Mutating a minibinder against the acetyltransferase YpeA

The target was YpeA from Anoxybacillus, possibly a single domain of it: MNIRHATVDDAERLAALILQVESESDYLLFEAGERKLTPEQQRSHLEAITNEDNTTILLAETDEGELVGYLLARGGFARRNRHSVYIVIGLLAAFRGKGMGTMLLTELERWAREKGVRRLELTVVVDNAPAISLYKKMGFEQEGVKRHSLNINGRYVDEYYMAKLLS

The starting design was an 85-residue minibinder: GKSIQEVMYILIEDLARTFGDSEDLKEVAKNPSDDPEVNVERLMKVINDFDSESMDRAYKIIKKVSKKYGTNLVMLFFYHYYFSR

Structure prediction before any mutation:
């Protein structure tokens, strides 16, 4: 199992992975099939981040070369917030609970410190106990509650704002 | 150099011209927002209804305008696609 940065050559496989993860999770923003993602859109996205200092996509890859998870890391666009990076993690269902979230977050922190990033932040559905446990283990702390931010299966749910400060 | 908002207006006009049958793009072009993020949101709502070929054509235009004016507009669409909340 390897963690590496995505390149433009990953566009097709990454697009498929993202859509598959969305189809498997009740805790992500988009429902199964709600949106399209073409290889050309993904290639354009990957091209756009190639030269950015505070933005990347990390991939979890099996020894056989299969993509099984991702971490999206987007840094602030403005001079005042370029030090802060918002993250989203997605794993295929068959690969959850096997330490891959820890591997992705470990590599994220190494990259973030190398790039001078000072803050990592995310939102997470309050019912997602495994993800919250992972983030707390990795040193994230709750900063607040985003109330009724999503409607999941007819129920309005809260999200936590969580962040980790890097020194 | 042109500001991100000036380049956004150019993009909106190019998309509306290219997809002349889209009433939604015509509406965006008639009254664009002064906030680039609002314009991206409105454009993405339209583009997400396109078939895959038209989505690819739209993204090629976004990339072309981004390169021409040295403004990373694709980053705004990347951000909206993955991180809009």
């Amino acid at each position: 199992m390897n963690i590496r940065h995505a390149t433009v050559d990953d566009a097709e496989r990454l697009a498929a992975l993202i859509l598959q993860v969305e189809s498997e999770s009740d805790y992500l923003l988009f429902e199964a099939g709600e949106r399209k993602l073409t290889p050309e859109q993904q290639r354009s996205h990957l091209e756009a981040i190639t030269n950015e200092d505070n933005t990347t996509i990390l991939l979890a890859e099996t020894d056989e070369g299969e993509l099984v998870g991702y971490l999206l890391a987007r840094g602030g666009f403005a001079r005042r917030n370029r030090h802060s990076v918002y993250i989203v993690i997605g794993l295929l269902a068959a690969f959850r609970g096997k330490g891959m979230g820890t591997m992705l977050l470990t590599e994220l922190e190494r990259w973030a410190r190398e790039k001078g990033v000072r803050r990592l932040e995310l939102t997470v559905v309050v019912d997602n106990a495994p993800a919250i446990s992972l983030y707390k283990k990795m040193g994230f702390e709750q900063e607040g509650v985003k109330r009724h931010s999503l409607n999941i299966n007819g129920r309005y749910v809260d999200e936590y704002y969580m962040a980790k400060l890097l020194s | 150099g042109k500001s991100i908002q000036e380049v956004m207006y150019i993009l909106i006009e190019d998309l509306a011209r290219t997809f002349g049958d889209s009433e939604d793009l015509k509406e965006v072009a008639k009254n664009p927002s002064d906030d680039p993020e609002v314009n991206v949101e409105r454009l993405m709502k339209v583009i997400n209804d396109f078939d895959s070929e038209s989505m690819d054509r739209a993204y090629k235009i976004i990339k072309k305008v981004s390169k021409k004016y040295g403004t990373n507009l694709v980053m705004l669409f990347f951000y909206h696609y993955y991180f809009s909340r």

The site ran from a target loop around Lys36, along the helix carrying His45, to strands bearing Leu72, Arg74, Tyr86 and Val88. The binder met it mainly with its fourth and fifth helices. All structures and binding effects described here were predicted by computation, and none was measured. Each variant was built on the current lead, initially the starting design, and compared with it.

For F50L, the predicted call was no real difference. This binder loop residue hydrogen-bonded to target Lys36 through its backbone, which leucine did just as phenylalanine had. That probably explained the tolerance. The mutation was not kept.

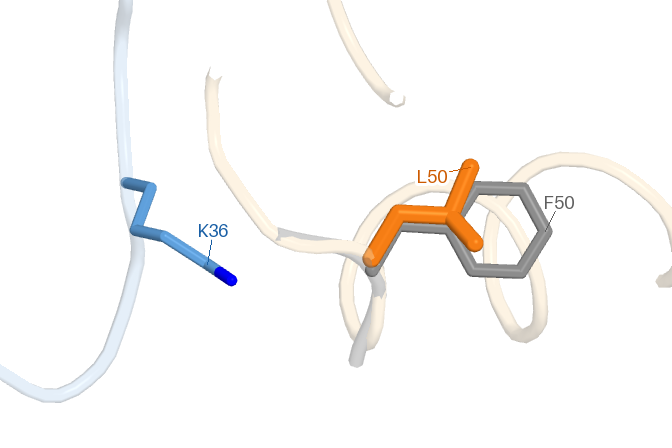
F50L beside target Lys36, with the old side chain gray, the new one orange and the target residue blue. In every panel, a dashed line is a polar contact in that particular model; the text follows the consensus of the predictions, so the two can differ.

Next came M75E+F77S+Y81W, predicted to reduce binding greatly. Binder Met75 had rested against target Ala48, Ile49, Glu52 and Thr55, and binder Tyr81 had hydrogen-bonded to target Arg35 and Lys36, while binder Phe77 had only grazed the target. The variant could not be placed reliably. A new charge near Glu52 or the loss of the tyrosine hydroxyl might have hurt, but neither was tested alone.

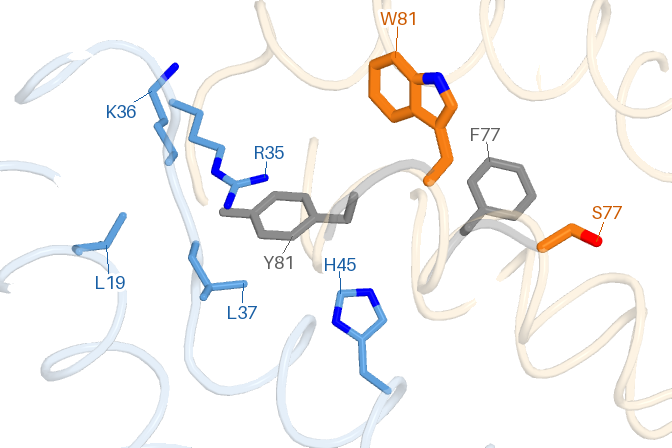
Y81W and F77S, overlaid on the earlier design's pose, near target Arg35, Lys36, Leu37 and His45.

With K63F, predicted binding weakened sharply. Lys63, on the binder's fourth helix, had formed salt bridges with target Glu40 and Glu47. No trustworthy binding arrangement emerged for the variant, plausibly because an uncharged aromatic ring could not complement this acidic patch.

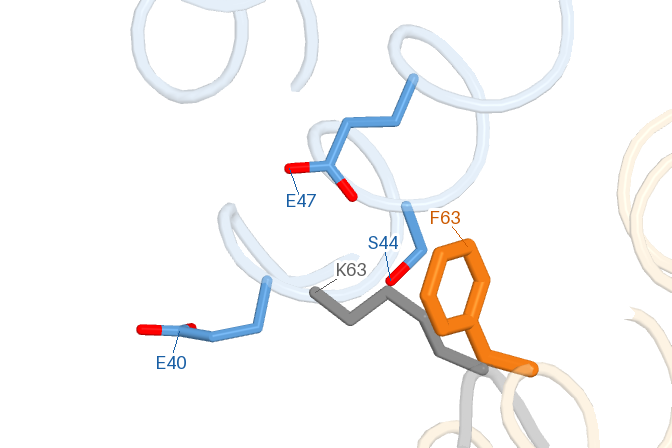
K63F with target Glu40, Ser44 and Glu47.

The modelled interaction between the target and the M55I variant benefited. Methionine at this fourth-helix position had contacted only target Lys36, whereas isoleucine also reached Thr38 and Gln41. The branched, less flexible side chain seemed to fit better where the target's loop joined its helix. This variant became the current lead.

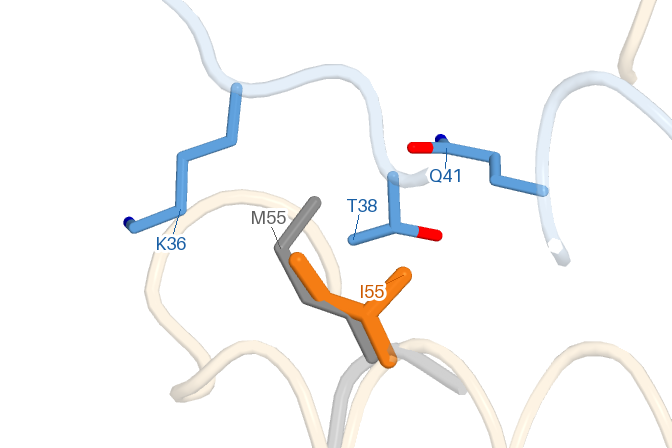
M55I with target Lys36, Thr38 and Gln41.

N72H was evaluated for its effect on binding, and the prediction was unfavorable. Asn72, in the loop before the binder's fifth helix, had hydrogen-bonded to target Glu52 and the backbone of Ala48. Histidine merely brushed Glu52, and binder Met75 and Phe78 lost some packing. The bulkier ring apparently could not reproduce the amide's bonding geometry.

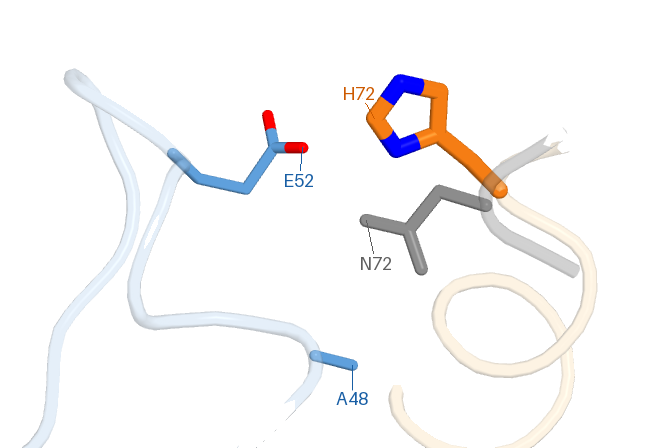
N72H with target Ala48 and Glu52.

For M75L+F83S, the computed call was better. In the binder's fifth helix, Leu75 kept methionine's contacts with target Glu52 and Phe77 but gave up Ala48, Ile49 and Thr55. Binder Ser83 traded broad packing across the target's strands for a hydrogen bond to Arg74, while binder Phe78 shifted from target Arg74 to Leu72. With so much packing lost, the contacts did not readily explain the gain. Both mutations entered the current lead.

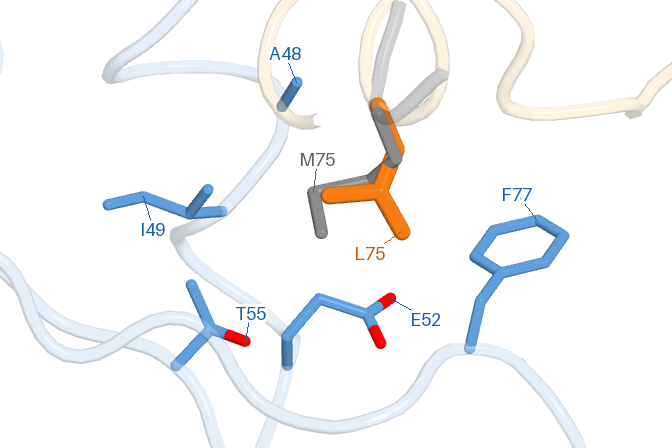
M75L with target Ala48, Ile49, Glu52, Thr55 and Phe77.

A look at K63H+S84L returned a prediction of reduced binding. Binder His63 made a hydrogen bond to target Glu47 in place of lysine's salt bridges. Leu84, in the binder's tail, added target Phe30 to an existing contact with Leu29. The lost charge may have outweighed the extra packing, consistent with K63F.

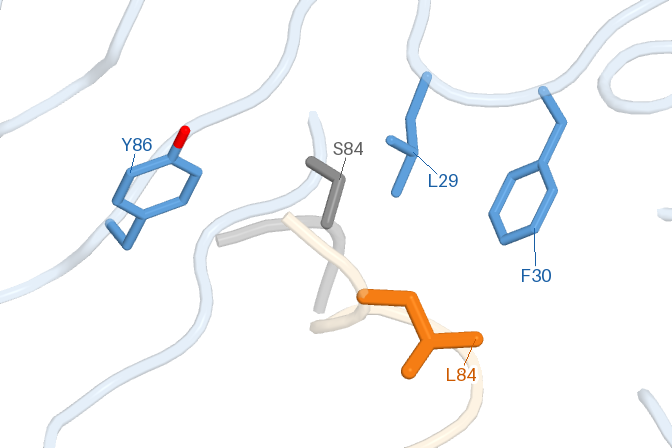
S84L with target Leu29, Phe30 and Tyr86.

With R57E+K60R, predicted binding held about steady. Neither position on the binder's fourth helix made lasting contact with the target before or after, which probably explained why even a charge reversal mattered little. The current lead stayed as it was.

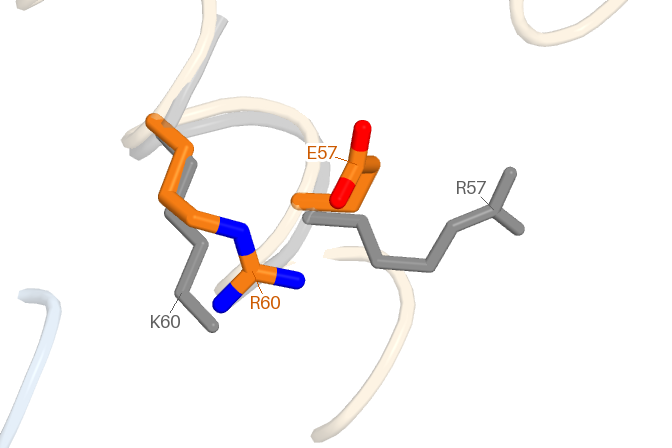
R57E and K60R, with no target residue near enough to be drawn.

The computed interaction with the target suffered in the L76M+Y79D+S84G variant. Binder Met76 lay against target Phe77 as leucine had, and binder Asp79 replaced a backbone hydrogen bond to target Arg74 with a salt bridge. However, binder Gly84 nearly lost touch with target Leu29, and the salt bridge from binder Arg85 to target Glu159 disappeared. Glycine may have loosened the tail, though its effect was not isolated.

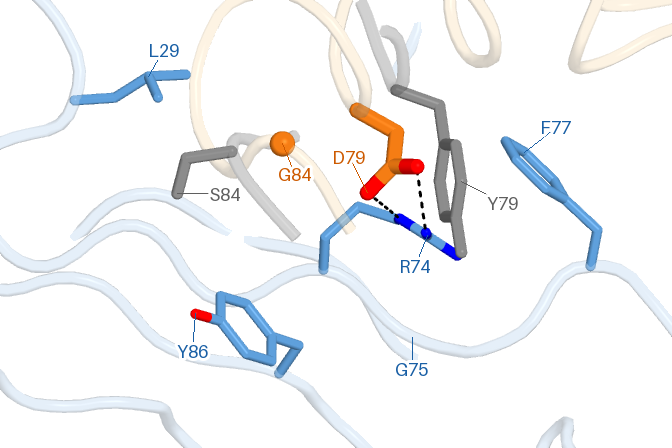
Y79D and S84G with target Leu29, Arg74, Phe77 and Tyr86.

Y79D+Y82N+S84G was assessed, and its predicted effect was unfavorable. Tyr82, on the binder's fifth helix, had nestled among target Ile18, His45 and Leu72 while hydrogen-bonding to Gln42. Asparagine only skimmed that pocket, presumably being too short to fill it. Binder Asp79 touched target Arg74 without a salt bridge, and binder Gly84 again made only glancing contacts.

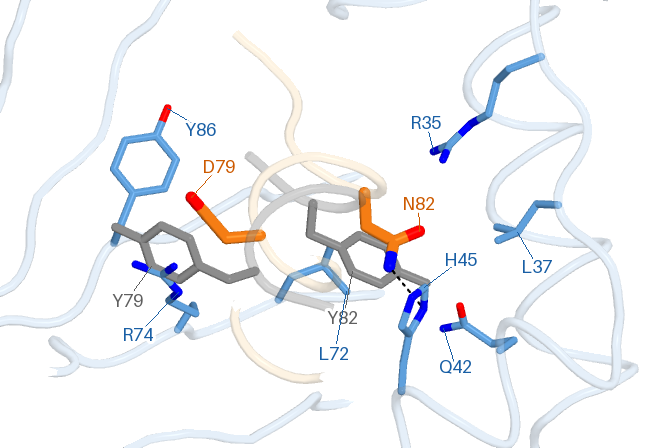
Y82N and Y79D with target Gln42, His45, Leu72 and Arg74.

For K60R+Y79D+S83F, the predicted call was better. The restored binder Phe83 again covered target Leu72, Arg74, Tyr86 and Val88. Binder Asp79 formed a salt bridge with target Arg74 and also touched target Phe77, while binder Arg60 made no stable contact. An aromatic ring on the strands and an acid beside the arginine may have worked together, although the credit could not be divided. Aspartate was evidently acceptable in this setting, which cast suspicion on its earlier partners, notably S84G. This variant became the current lead.

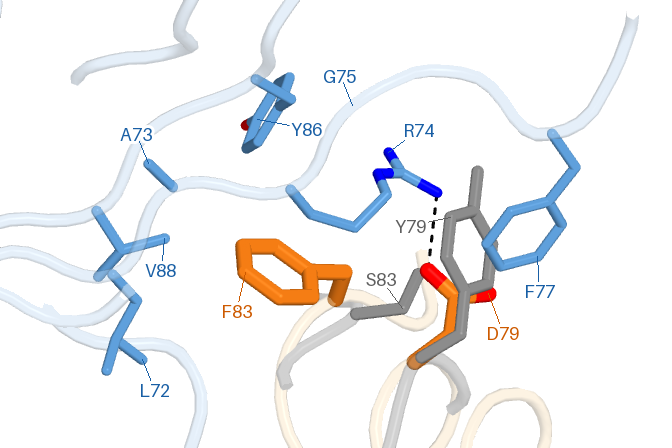
Y79D and S83F with target Leu72, Arg74, Phe77, Tyr86 and Val88.

The modelled interaction suffered badly in the K63T+Y81L+Y82N variant. Binder Thr63 hydrogen-bonded to target Ser44 but offered no salt bridge to Glu47. Binder Leu81 kept its backbone bond to target Arg35 and its contact with His45, yet lost the tyrosine's other bonds to the target loop. Binder Asn82 reached target Arg35 and Leu72 but left Ile18, Gln42 and His45. Shrinking three interface side chains together probably compounded the damage.

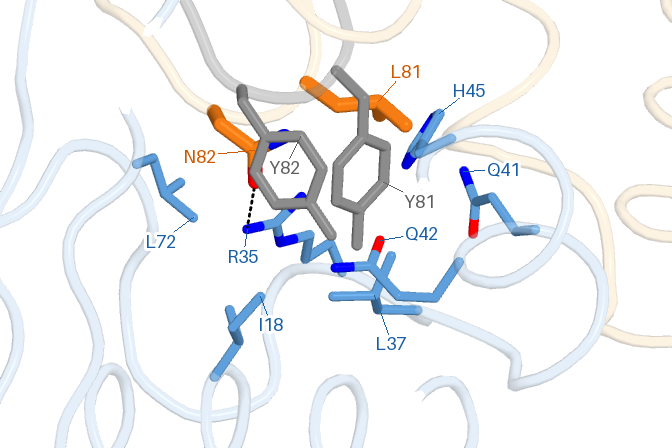
Y81L and Y82N with target Ile18, Arg35, Leu37, Gln42, His45 and Leu72.

D79M+Y82Q+F83L followed and was predicted to reduce binding. Binder Met79 stayed against target Arg74 without the charge pairing. Binder Gln82 preserved the hydrogen bond to target Gln42 but none of the ring's packing, and binder Leu83 retained only target Arg74 and Val88. Binder Tyr81 also lost its bonds to target Arg35. Either the missing charge or the missing aromatic surface could have been responsible.

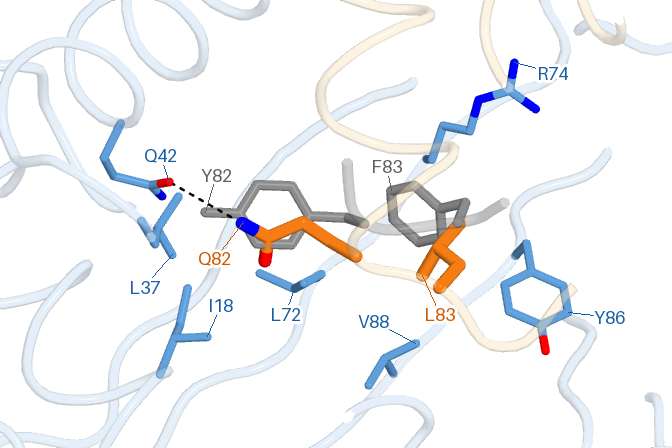
Y82Q and F83L with target Ile18, Gln42, Leu72, Arg74, Tyr86 and Val88.

With L76V+F83M, predicted binding weakened greatly. Binder Val76 scarcely reached target Phe77, against which leucine had rested. Binder Met83 remained on the target's strands, exchanging Val88 for Ala73, while binder Phe78 lost target Ile49 and Thr55. Valine is a poorer helix former than leucine and methionine is more flexible than phenylalanine, so the fifth helix may have settled differently. The contacts only partly explained so large a drop.

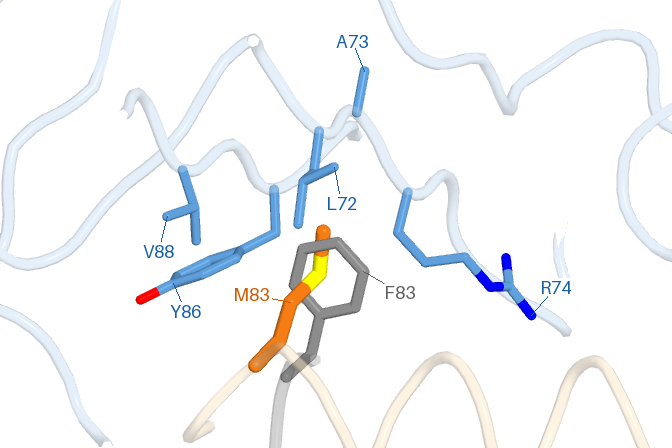
F83M with target Leu72, Ala73, Arg74, Tyr86 and Val88.

N48R+Y59F+L75I was evaluated, and the prediction was strongly unfavorable. Binder Asn48 had made a backbone hydrogen bond to target Lys36, binder Tyr59 had hydrogen-bonded to target Gln41 and His45, and binder Leu75 had leaned on target Glu52 and Phe77. The variant's position on the target was too uncertain to assign new contacts. Removing the tyrosine hydroxyl was a plausible cause, but the other mutations could also have contributed.

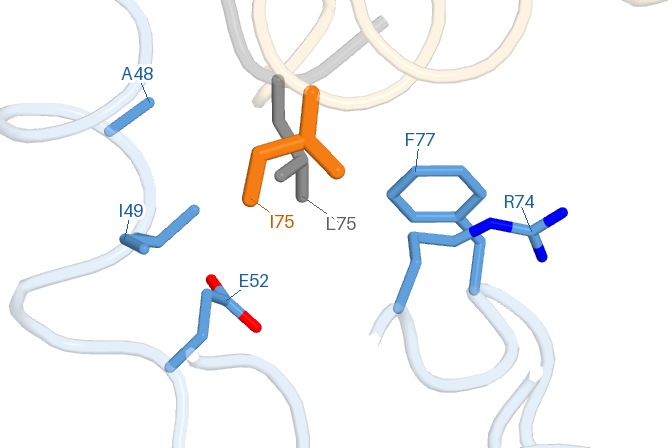
L75I with target Ala48, Ile49, Glu52, Arg74 and Phe77.

The best design overall carried M55I+K60R+M75L+Y79D, with position 83 back at its original phenylalanine. It was predicted to bind far better than the starting design, and its interface was modelled with confidence.

Its sequence was: GKSIQEVMYILIEDLARTFGDSEDLKEVAKNPSDDPEVNVERLMKVINDFDSESIDRAYRIIKKVSKKYGTNLVLLFFDHYYFSR

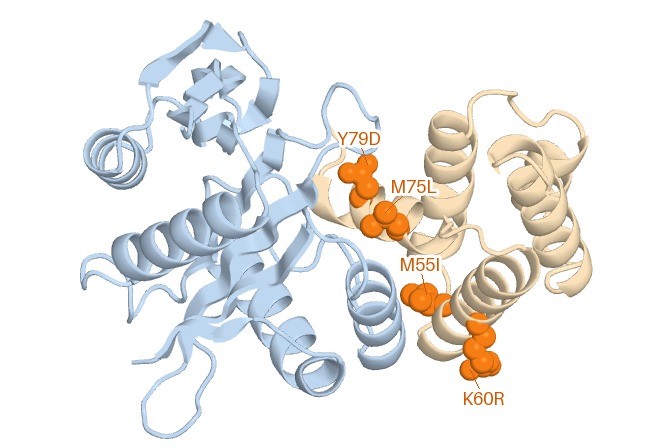
The whole final complex, with the target pale blue, the binder pale orange and the side chains that differ from the start as orange spheres.

On the binder's fourth helix, the predictions favored a branched hydrophobic Ile55 against target Lys36, Thr38 and Gln41, the only gain traced to a single mutation. They also favored a positive Lys63 facing target Glu47, with binder Tyr59 retained to bond to target Gln41 and His45. In the following loop, the small amide of binder Asn72 suited the backbone of target Ala48.

On the fifth helix, the favored design presented aromatic side chains: Phe78 against target His45, Ile49 and Thr55, Tyr81 along the target's Arg35 loop, Tyr82 in the pocket by target Ile18, and Phe83 over the strands, although serine there also appeared in an improved variant. Binder Leu75 and Leu76 met target Phe77, and an acidic Asp79 paired with target Arg74. These preferences were less certain, since they rested on contacts and combined mutations. The predictions argued against removing the charge at binder position 63 or placing histidine at 72 and, more tentatively, against replacing the tyrosines at 59, 81 and 82 or putting glycine at 84.